# Binder substitutions at a basic, partly hydrophobic surface of YpeA

This site on the acetyltransferase YpeA from Planctomycetota poses a mixed chemical problem. A tryptophan and several aliphatic side chains lie among arginines and lysines, so a binder has to cover nonpolar surface while accommodating the positive charges around it.

Target sequence: MDTKQTSVSVHIRWMIRRDMPAVLGIENKSFEFAWTEEDFIRCLRQRNCIGMVAELDDQVVGFMIYELHKNRLHILNFAVHPDARRKGVADAMLNKLLGKLSQERRNRIMLEVRETNLEAQLFFKRLGFRAISVLRDFYEDTVEDAYLMQYRYQPTVEELAQPHNRISRMAG

Starting sequence of the 65-residue minibinder: MYDDVSDDAINDFFDDAKEEARELGNGALVRFLELAGEIIKSLEPKAQAKAFRAQAEAFEDYMKQ

The predicted pose of the binder on its target:
Amino acid sequence: MDTKQTSVSVHIRWMIRRDMPAVLGIENKSFEFAWTEEDFIRCLRQRNCIGMVAELDDQVVGFMIYELHKNRLHILNFAVHPDARRKGVADAMLNKLLGKLSQERRNRIMLEVRETNLEAQLFFKRLGFRAISVLRDFYEDTVEDAYLMQYRYQPTVEELAQPHNRISRMAG
Amino acid sequence: MYDDVSDDAINDFFDDAKEEARELGNGALVRFLELAGEIIKSLEPKAQAKAFRAQAEAFEDYMKQ
């Protein structure tokens, strides 16, 4: 009943060509060394490169570009419109990506974060990512290092309590 | 955009689309998406990318209505 009225919930969907003006607007408001439209298009022409957008009130307010690898997901670009921050948009997009993980297929997400971008580092750390390496001189534009950050799939309590675990305990 | 696609990328889209359809209780749409995904994966690479792009756009347009 109420779900047919105006919704304020974040909707996550695939990025399509019509989204590009909004995505570029967000990109340019978010980064000093912003990707160009050509960069987005070149990335999204890759076989395993995927874009997602976040919508509030039918407005694109966030986006993420990620790659599908055999055993992991790799975030290439991720931003939220400044006017839509602190409304759970970034959390919604990342939670969508986390939901694609499993023990058996892709079991981790990785990304590079500028050593100077403390806000991003703290955001990802809060959500369970950990710095696992330092990539020296990774960013040519500013000659700065990157932290390689990683989230590993965490089985639920139910998954850890699978019957084989109980059988092993009883037998031993 | 999405001018060349892998089976993994196709599966990623259709898994998400089917989940959305299930949340709406639209079983007919779930069954349609299941068939569409398998048909698209069976196409020749050039036709596959074109069909996938068209289906992804149509689904997103459908979900906005």

All structures and binding outcomes described here come from computation rather than experiment. Substitutions are always in the binder, and each mutant is compared with the parent, the best design up to that point.

## The N-terminal loop and the surface around target Trp14

It would seem that M1F leaves predicted affinity for the target higher. Met1, at the tip of the binder's N-terminal loop, rests against target Met15, Ile16, Arg17, Met20, Ile41 and Leu44. Phe1 meets the same group apart from Ile41, so the benefit may come from a rigid ring fitting this mostly nonpolar patch better than a flexible chain. M1F is carried forward.

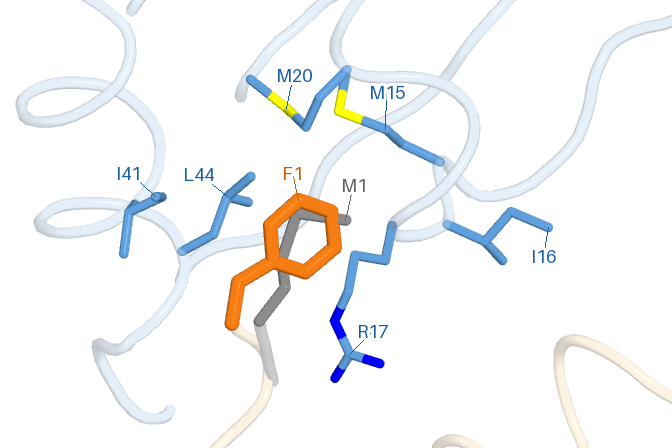
M1F beside target Met15, Ile16, Arg17, Met20, Ile41 and Leu44, with the old side chain gray, the new one orange and target residues blue. Here and below, any dashes link polar atoms that lie close in one sampled model; the description keeps to bonds found in a majority of the models.

Per the model, Y2F+F13L probably lowers affinity for the target. Binder Tyr2 lies against target Trp14, Met15 and Leu44, hydrogen bonds to the backbone of Met15 and Gly51, and pairs its own backbone with that of Leu44. Phe2, lacking the hydroxyl, contacts only target Ile16. In helix 1, binder Leu13 still reaches target Trp14 and adds Ile50. The lost hydrogen bonds are a plausible cause, although the substitutions are not separated.

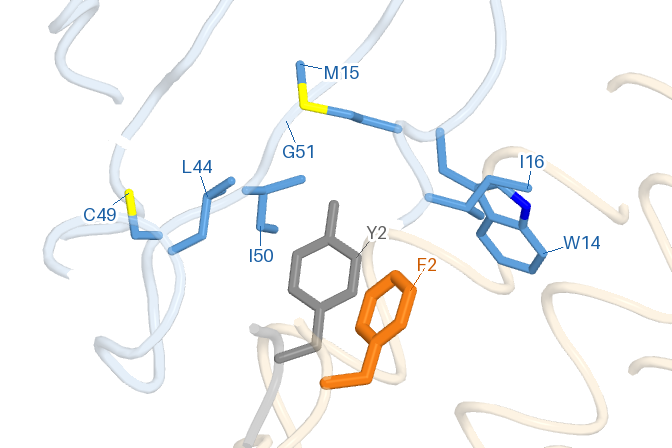
Y2F with target Trp14, Met15, Ile16, Leu44 and Gly51.

With D12H, predicted binding goes down. Binder Asp12, in helix 1, hydrogen bonds to target Trp14 and Tyr66 and forms a salt bridge with Lys100. His12 touches more of the target, including Leu68, and keeps the Tyr66 bond, but gives up the salt bridge and the Trp14 bond. Broader contact apparently cannot replace a carboxylate here.

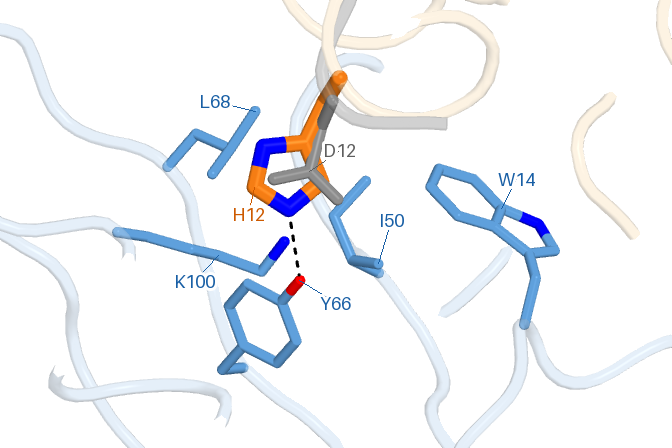
D12H with target Trp14, Ile50, Tyr66, Leu68 and Lys100.

The predicted effect of F13T+F52L on binding, judged against the parent, is a large reduction. Binder Phe13 in helix 1 and Phe52 in helix 3 both lean on target Trp14. The mutant cannot be placed reliably on the target, so its contacts are unknown. Smaller side chains may cover the indole poorly or loosen the binder's own core.

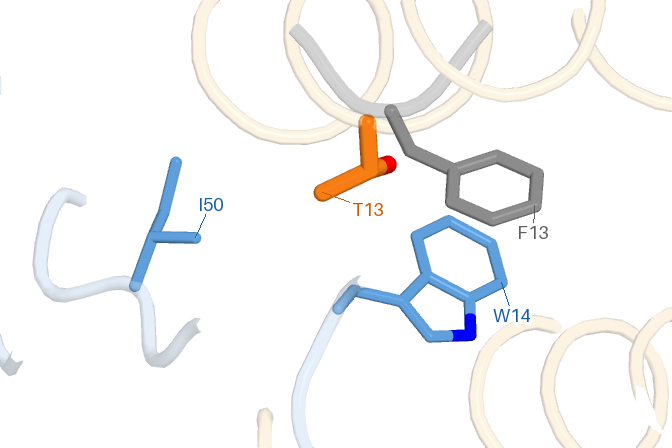
F13T with target Trp14 and Ile50.

F1M+D8V appears to leave modelled affinity far lower. It removes the ring at binder position 1 and the charge of Asp8, which pairs from helix 1 with target Arg105 and Arg106. No dependable bound structure emerges. The reversion undoes an earlier gain, and valine's inability to pair with arginine may add to the cost.

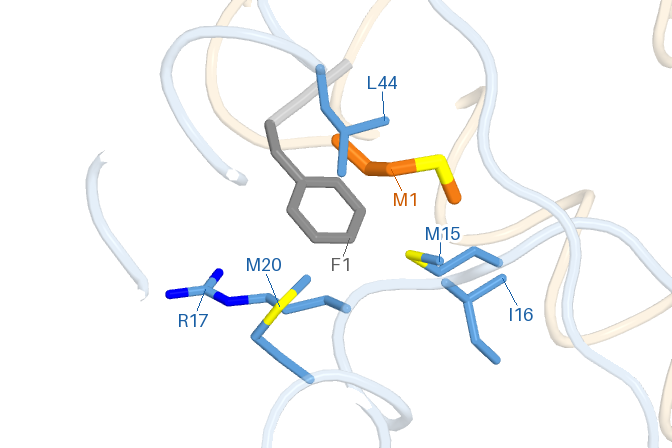
F1M with target Met15, Ile16, Arg17, Met20 and Leu44.

According to the model, Y2W+K64Y probably weakens binding. Tryptophan is bulkier than binder Tyr2 and has no hydroxyl to offer the target backbone, while tyrosine cannot reproduce the salt bridges from Lys64, in binder helix 3, to target Glu55 and Asp58. The mutant's placement is uncertain, and either change could be responsible.

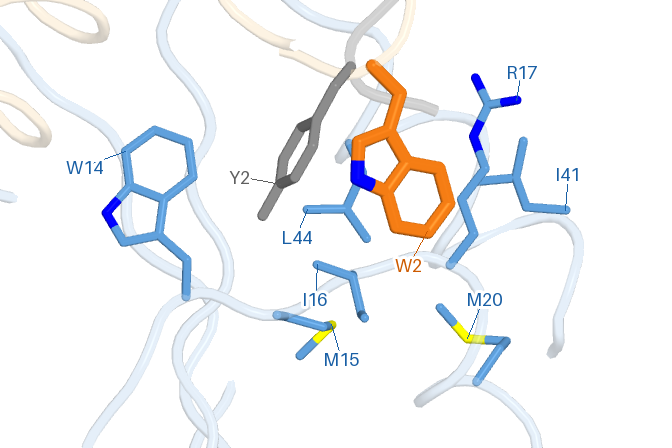
Y2W with target Trp14, Met15, Met20, Ile41 and Leu44.

With D12E, computed binding stays about where it was. The longer binder Glu12 keeps the target Lys100 salt bridge and Ile50 contact and reaches Arg106 and Leu68, but loses the hydrogen bonds to Trp14 and Tyr66. Binder Asp16 takes over bonding to target Trp14. Gains and losses seem to cancel, and the parent retains Asp12.

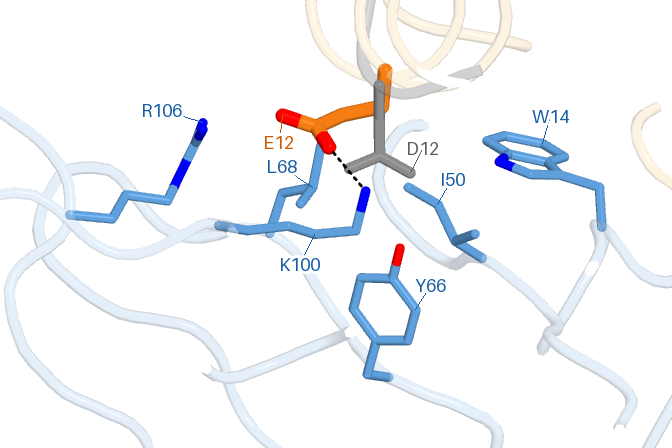
D12E with target Trp14, Ile50, Tyr66, Leu68, Lys100 and Arg106.

Relative to the parent, the effect of Y2Q is a large reduction in predicted binding, and the complex is no longer well defined. Glutamine can form hydrogen bonds, but it lacks the ring that binder Tyr2 sets against target Trp14, Met15 and Leu44. This single substitution suggests that polarity alone is insufficient at position 2.

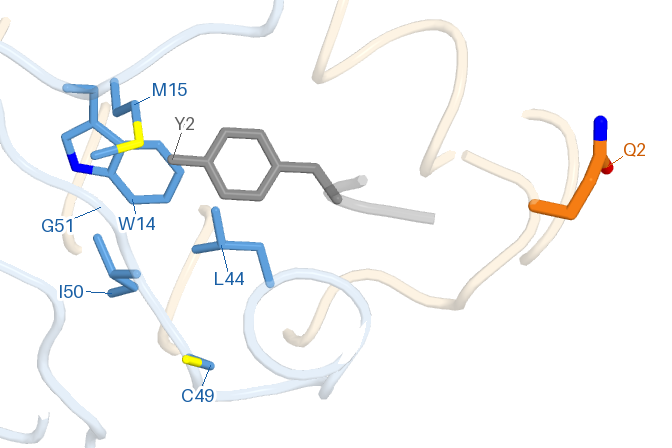
Y2Q overlaid on the parent's pose, with target Trp14, Met15, Leu44 and Gly51.

## The helical faces and the adjoining loop

It would seem that D16P leaves predicted affinity much lower. Binder Asp16 forms salt bridges with target Lys96 and Lys100. Proline removes that charge and also a backbone NH within helix 1. The mutant has no trustworthy docked position, so lost charge pairing cannot be distinguished from a distorted helix.

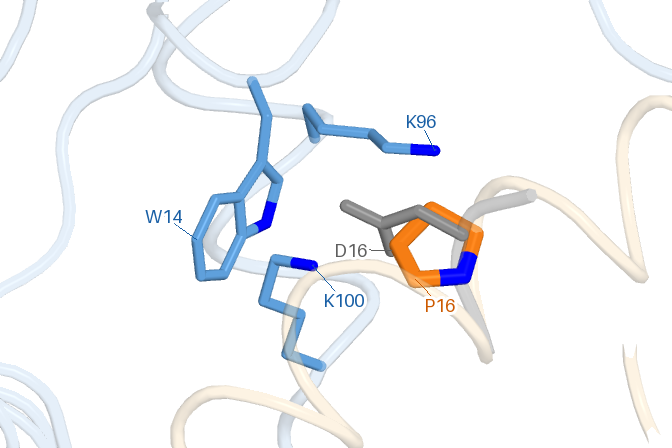
D16P overlaid on the parent's pose, with target Trp14, Lys96 and Lys100.

Per the model, Y2T+E23Q probably lowers affinity sharply, and the binding mode is unresolved. Threonine is likely too short to span the distance from binder position 2 to the backbone of target Met15 and Gly51. Binder Glu23, in helix 1, has no persistent target contact, which points toward the loss of tyrosine without excluding a role for E23Q.

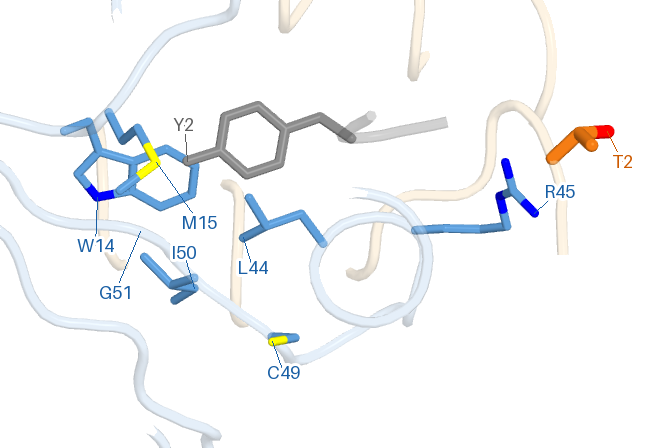
Y2T overlaid on the parent's pose, with target Trp14, Met15, Leu44 and Gly51.

Predicted binding goes down with S6H+E60Q. Ser6, in the binder loop, hydrogen bonds to target Asn48 and the backbone of Arg47. Glu60, in binder helix 3, pairs with target Arg13 but also sits near the like charge of Glu55. Histidine may be too large for the close approach that serine makes, though the mutant's geometry is too uncertain to show this.

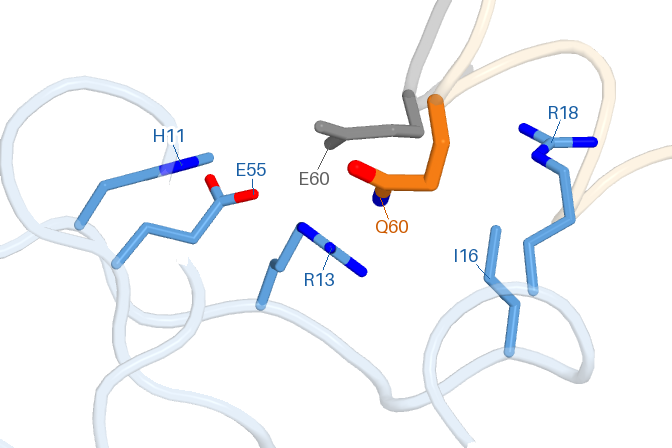
E60Q with target His11, Arg13, Ile16, Arg18 and Glu55.

The computed effect of D8L+E60Q on binding is a reduction from the parent. Binder Leu8 trades the salt bridges to target Arg105 and Arg106 for nonpolar contact with Leu68. Binder Gln60 lies against target Arg13 and Ile16, with neither the former salt bridge nor the repulsion from Glu55. Removing acids from this basic interface plausibly costs more than the new contacts return, but neither substitution is tested alone.

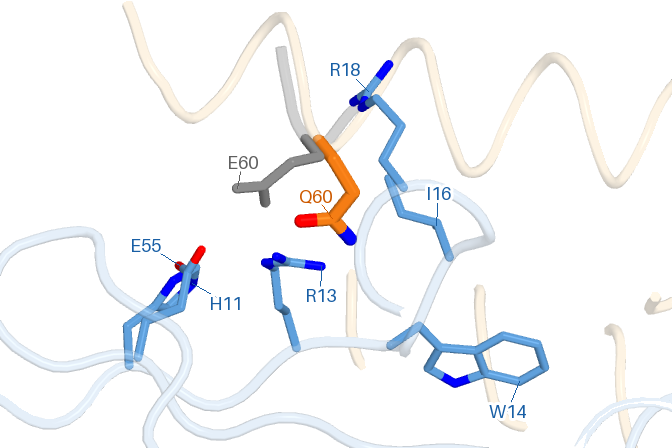
E60Q with target Arg13, Trp14, Ile16, Arg18 and Glu55.

D3G seems to leave expected affinity lower. Binder Asp3 forms a salt bridge with target Arg45, whereas Gly3 only grazes target Leu44 and Arg45. The lost charge pair is the simplest explanation, and glycine may also make the loop carrying binder Phe1 and Tyr2 more mobile.

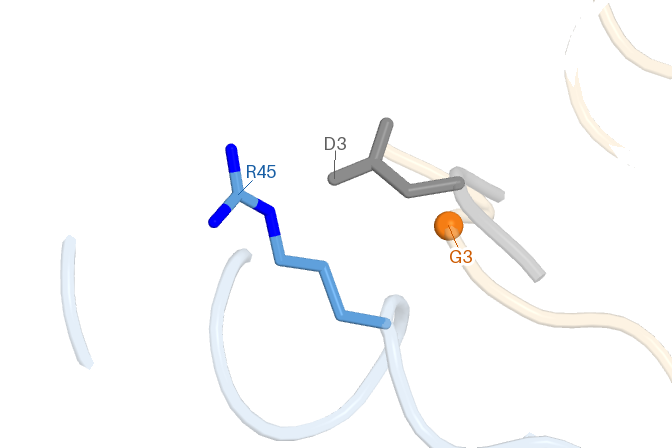
D3G with target Arg45.

The model indicates that D12P+A56G probably weakens binding greatly, and it gives no reliable arrangement of the two proteins. Proline removes the binder carboxylate that engages target Trp14, Tyr66 and Lys100. Binder Ala56, in helix 3, makes only marginal contact with target Ile16. Both new residues tend to destabilize helices, so damage to the fold may compound the lost interactions.

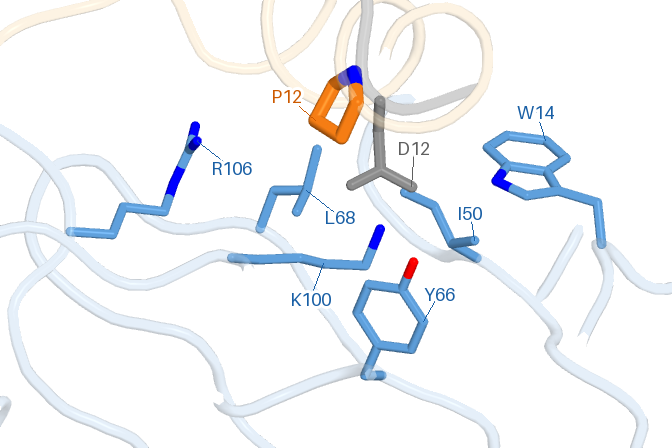
D12P overlaid on the parent's pose, with target Trp14, Ile50, Tyr66 and Lys100.

With E19R+A56E, predicted binding falls steeply. Binder Glu19, in helix 1, pairs with target Lys96, where arginine would bring a like charge. A56E would put a carboxylate near the nonpolar target Ile16. Either mismatch could matter, but both are inferred from the parent because the mutant does not settle into a clear position.

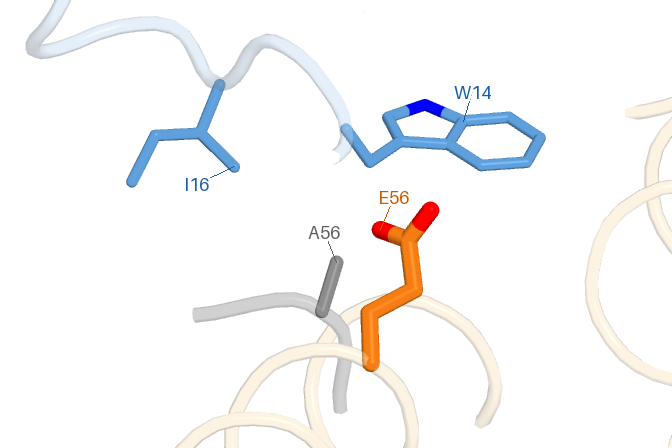
A56E with target Trp14 and Ile16.

Judged against the parent, F1M+K64E brings a large reduction in modelled binding. The Phe1 ring is removed, and binder position 64 becomes acidic where lysine paired with target Glu55 and Asp58. Repulsion may add to a poorer fit at the loop tip, although no credible complex is available to confirm it.

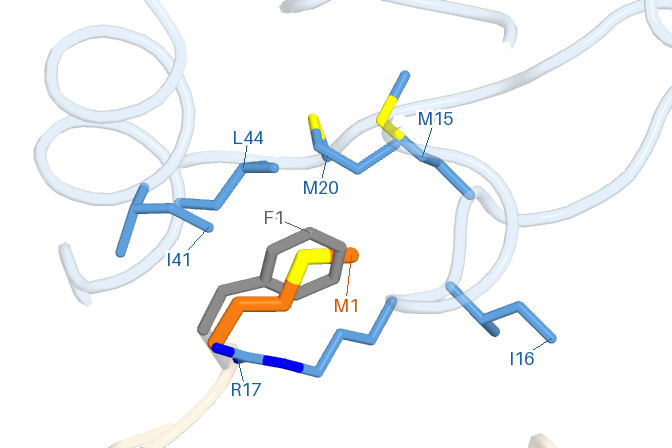
F1M with target Met15, Ile16, Arg17, Met20, Ile41 and Leu44.

## Target Trp14 and its flanking patches

It would seem that D4N+D12E leaves predicted affinity higher. In the binder loop, Asn4 gives up the aspartate's salt bridge to target Arg47 and only brushes Arg45, Gln46 and Arg47. Binder Glu12 loses the hydrogen bonds to target Trp14 and Tyr66, but contacts Ile50 and Leu68 and pairs with Lys100, Arg105 and Arg106. Binder Asp16 now touches and hydrogen bonds to target Trp14.

Because D12E alone is neutral, the gain appears to need D4N, either by itself or in combination. The sparse contacts of binder Asn4 do not explain why. Both substitutions are carried forward.

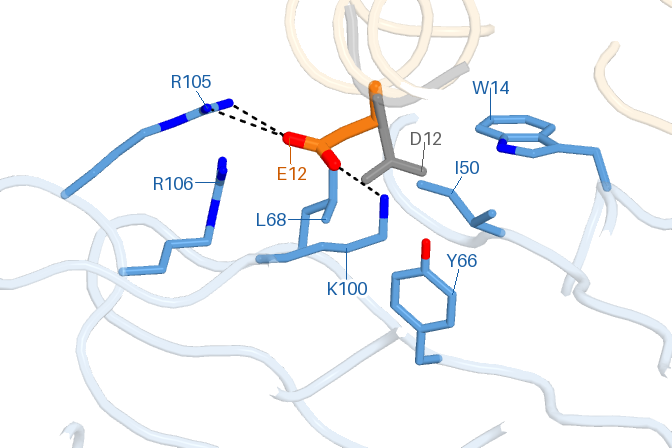
D12E with target Trp14, Ile50, Leu68, Lys100, Arg105 and Arg106.

Per the model, A56I+E60N probably boosts affinity for the target. Where binder Ala56 scarcely reached target Ile16, Ile56 sits against Trp14, which binder Glu12 now also contacts. Binder Asn60 largely withdraws from target Arg13 and Ile16. Binder Asp61 loses its salt bridge to target Arg18, and binder Asp16 keeps only its hydrogen bond to the tryptophan. Better nonpolar coverage of the indole is a reasonable explanation, but the credit belongs to the pair, and both enter the parent.

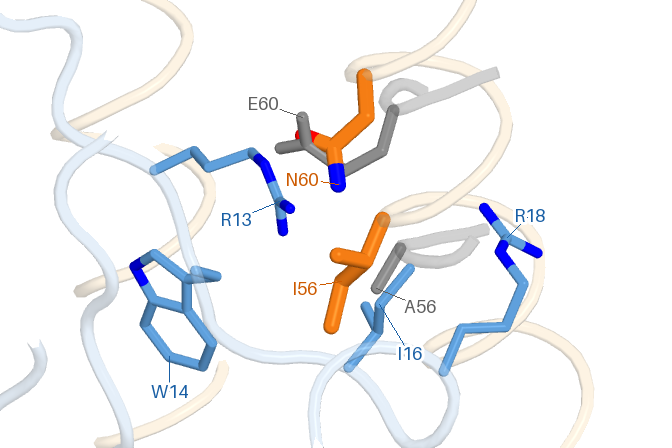
A56I+E60N with target Arg13, Trp14, Ile16 and Arg18.

With F1M+D16E, computed binding goes down. Binder Met1 lacks the contacts that Phe1 makes with target Met15 and Met20. Binder Glu16 keeps the bonds to target Trp14 and Lys100 but touches Lys96 without a salt bridge, and that lysine pairs with binder Glu20 in place of Glu19. A poorer fit at position 1 agrees with the M1F result, while the share due to D16E is unknown. The parent is retained.

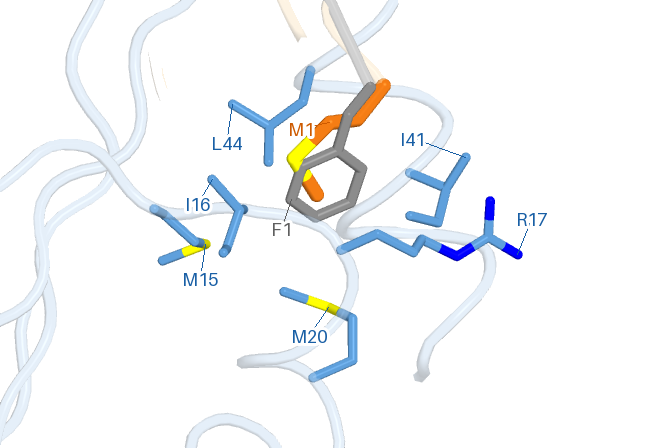
F1M with target Met15, Ile16, Arg17, Met20, Ile41 and Leu44.

## The interface as a whole

The highest-ranked design carries M1F+D4N+D12E+A56I+E60N. Its predicted binding is far better than that of the starting design, and its interface is modelled with confidence.

Its sequence is: FYDNVSDDAINEFFDDAKEEARELGNGALVRFLELAGEIIKSLEPKAQAKAFRAQIEAFNDYMKQ

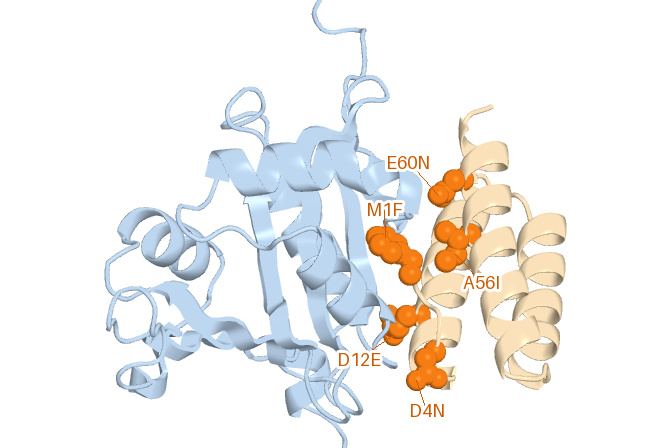
The whole final complex, with the target pale blue, the binder pale orange and side chains that differ from the start as orange spheres.

The predictions favor a binder loop that begins with two aromatic residues. Phe1 covers the patch around target Met15, Met20 and Leu44, and Tyr2 combines a ring against target Trp14 with a hydroxyl for the target backbone. Binder Asp3 supplies a charge for target Arg45, and a small polar residue, Ser6, appears to suit the approach to target Arg47 and Asn48. On the helices, binder Phe13, Phe52 and Ile56 gather large nonpolar side chains around target Trp14, although the evidence for each comes from paired substitutions.

Along binder helix 1, the predictions favor acids at positions 8, 12, 16 and 19, facing target Lys96, Lys100, Arg105 and Arg106. Either aspartate or glutamate serves at position 12. Not every salt bridge is needed, since the best design has neutral asparagines at positions 4 and 60. The changes to avoid are replacing binder Tyr2, returning to Met1, removing the acid at position 3 or 12, and putting proline in helix 1. Paired substitutions also argue, less directly, against shrinking binder Phe13 and Phe52, making position 8 nonpolar, placing an acid at 56, or reversing the charge at 19 or 64.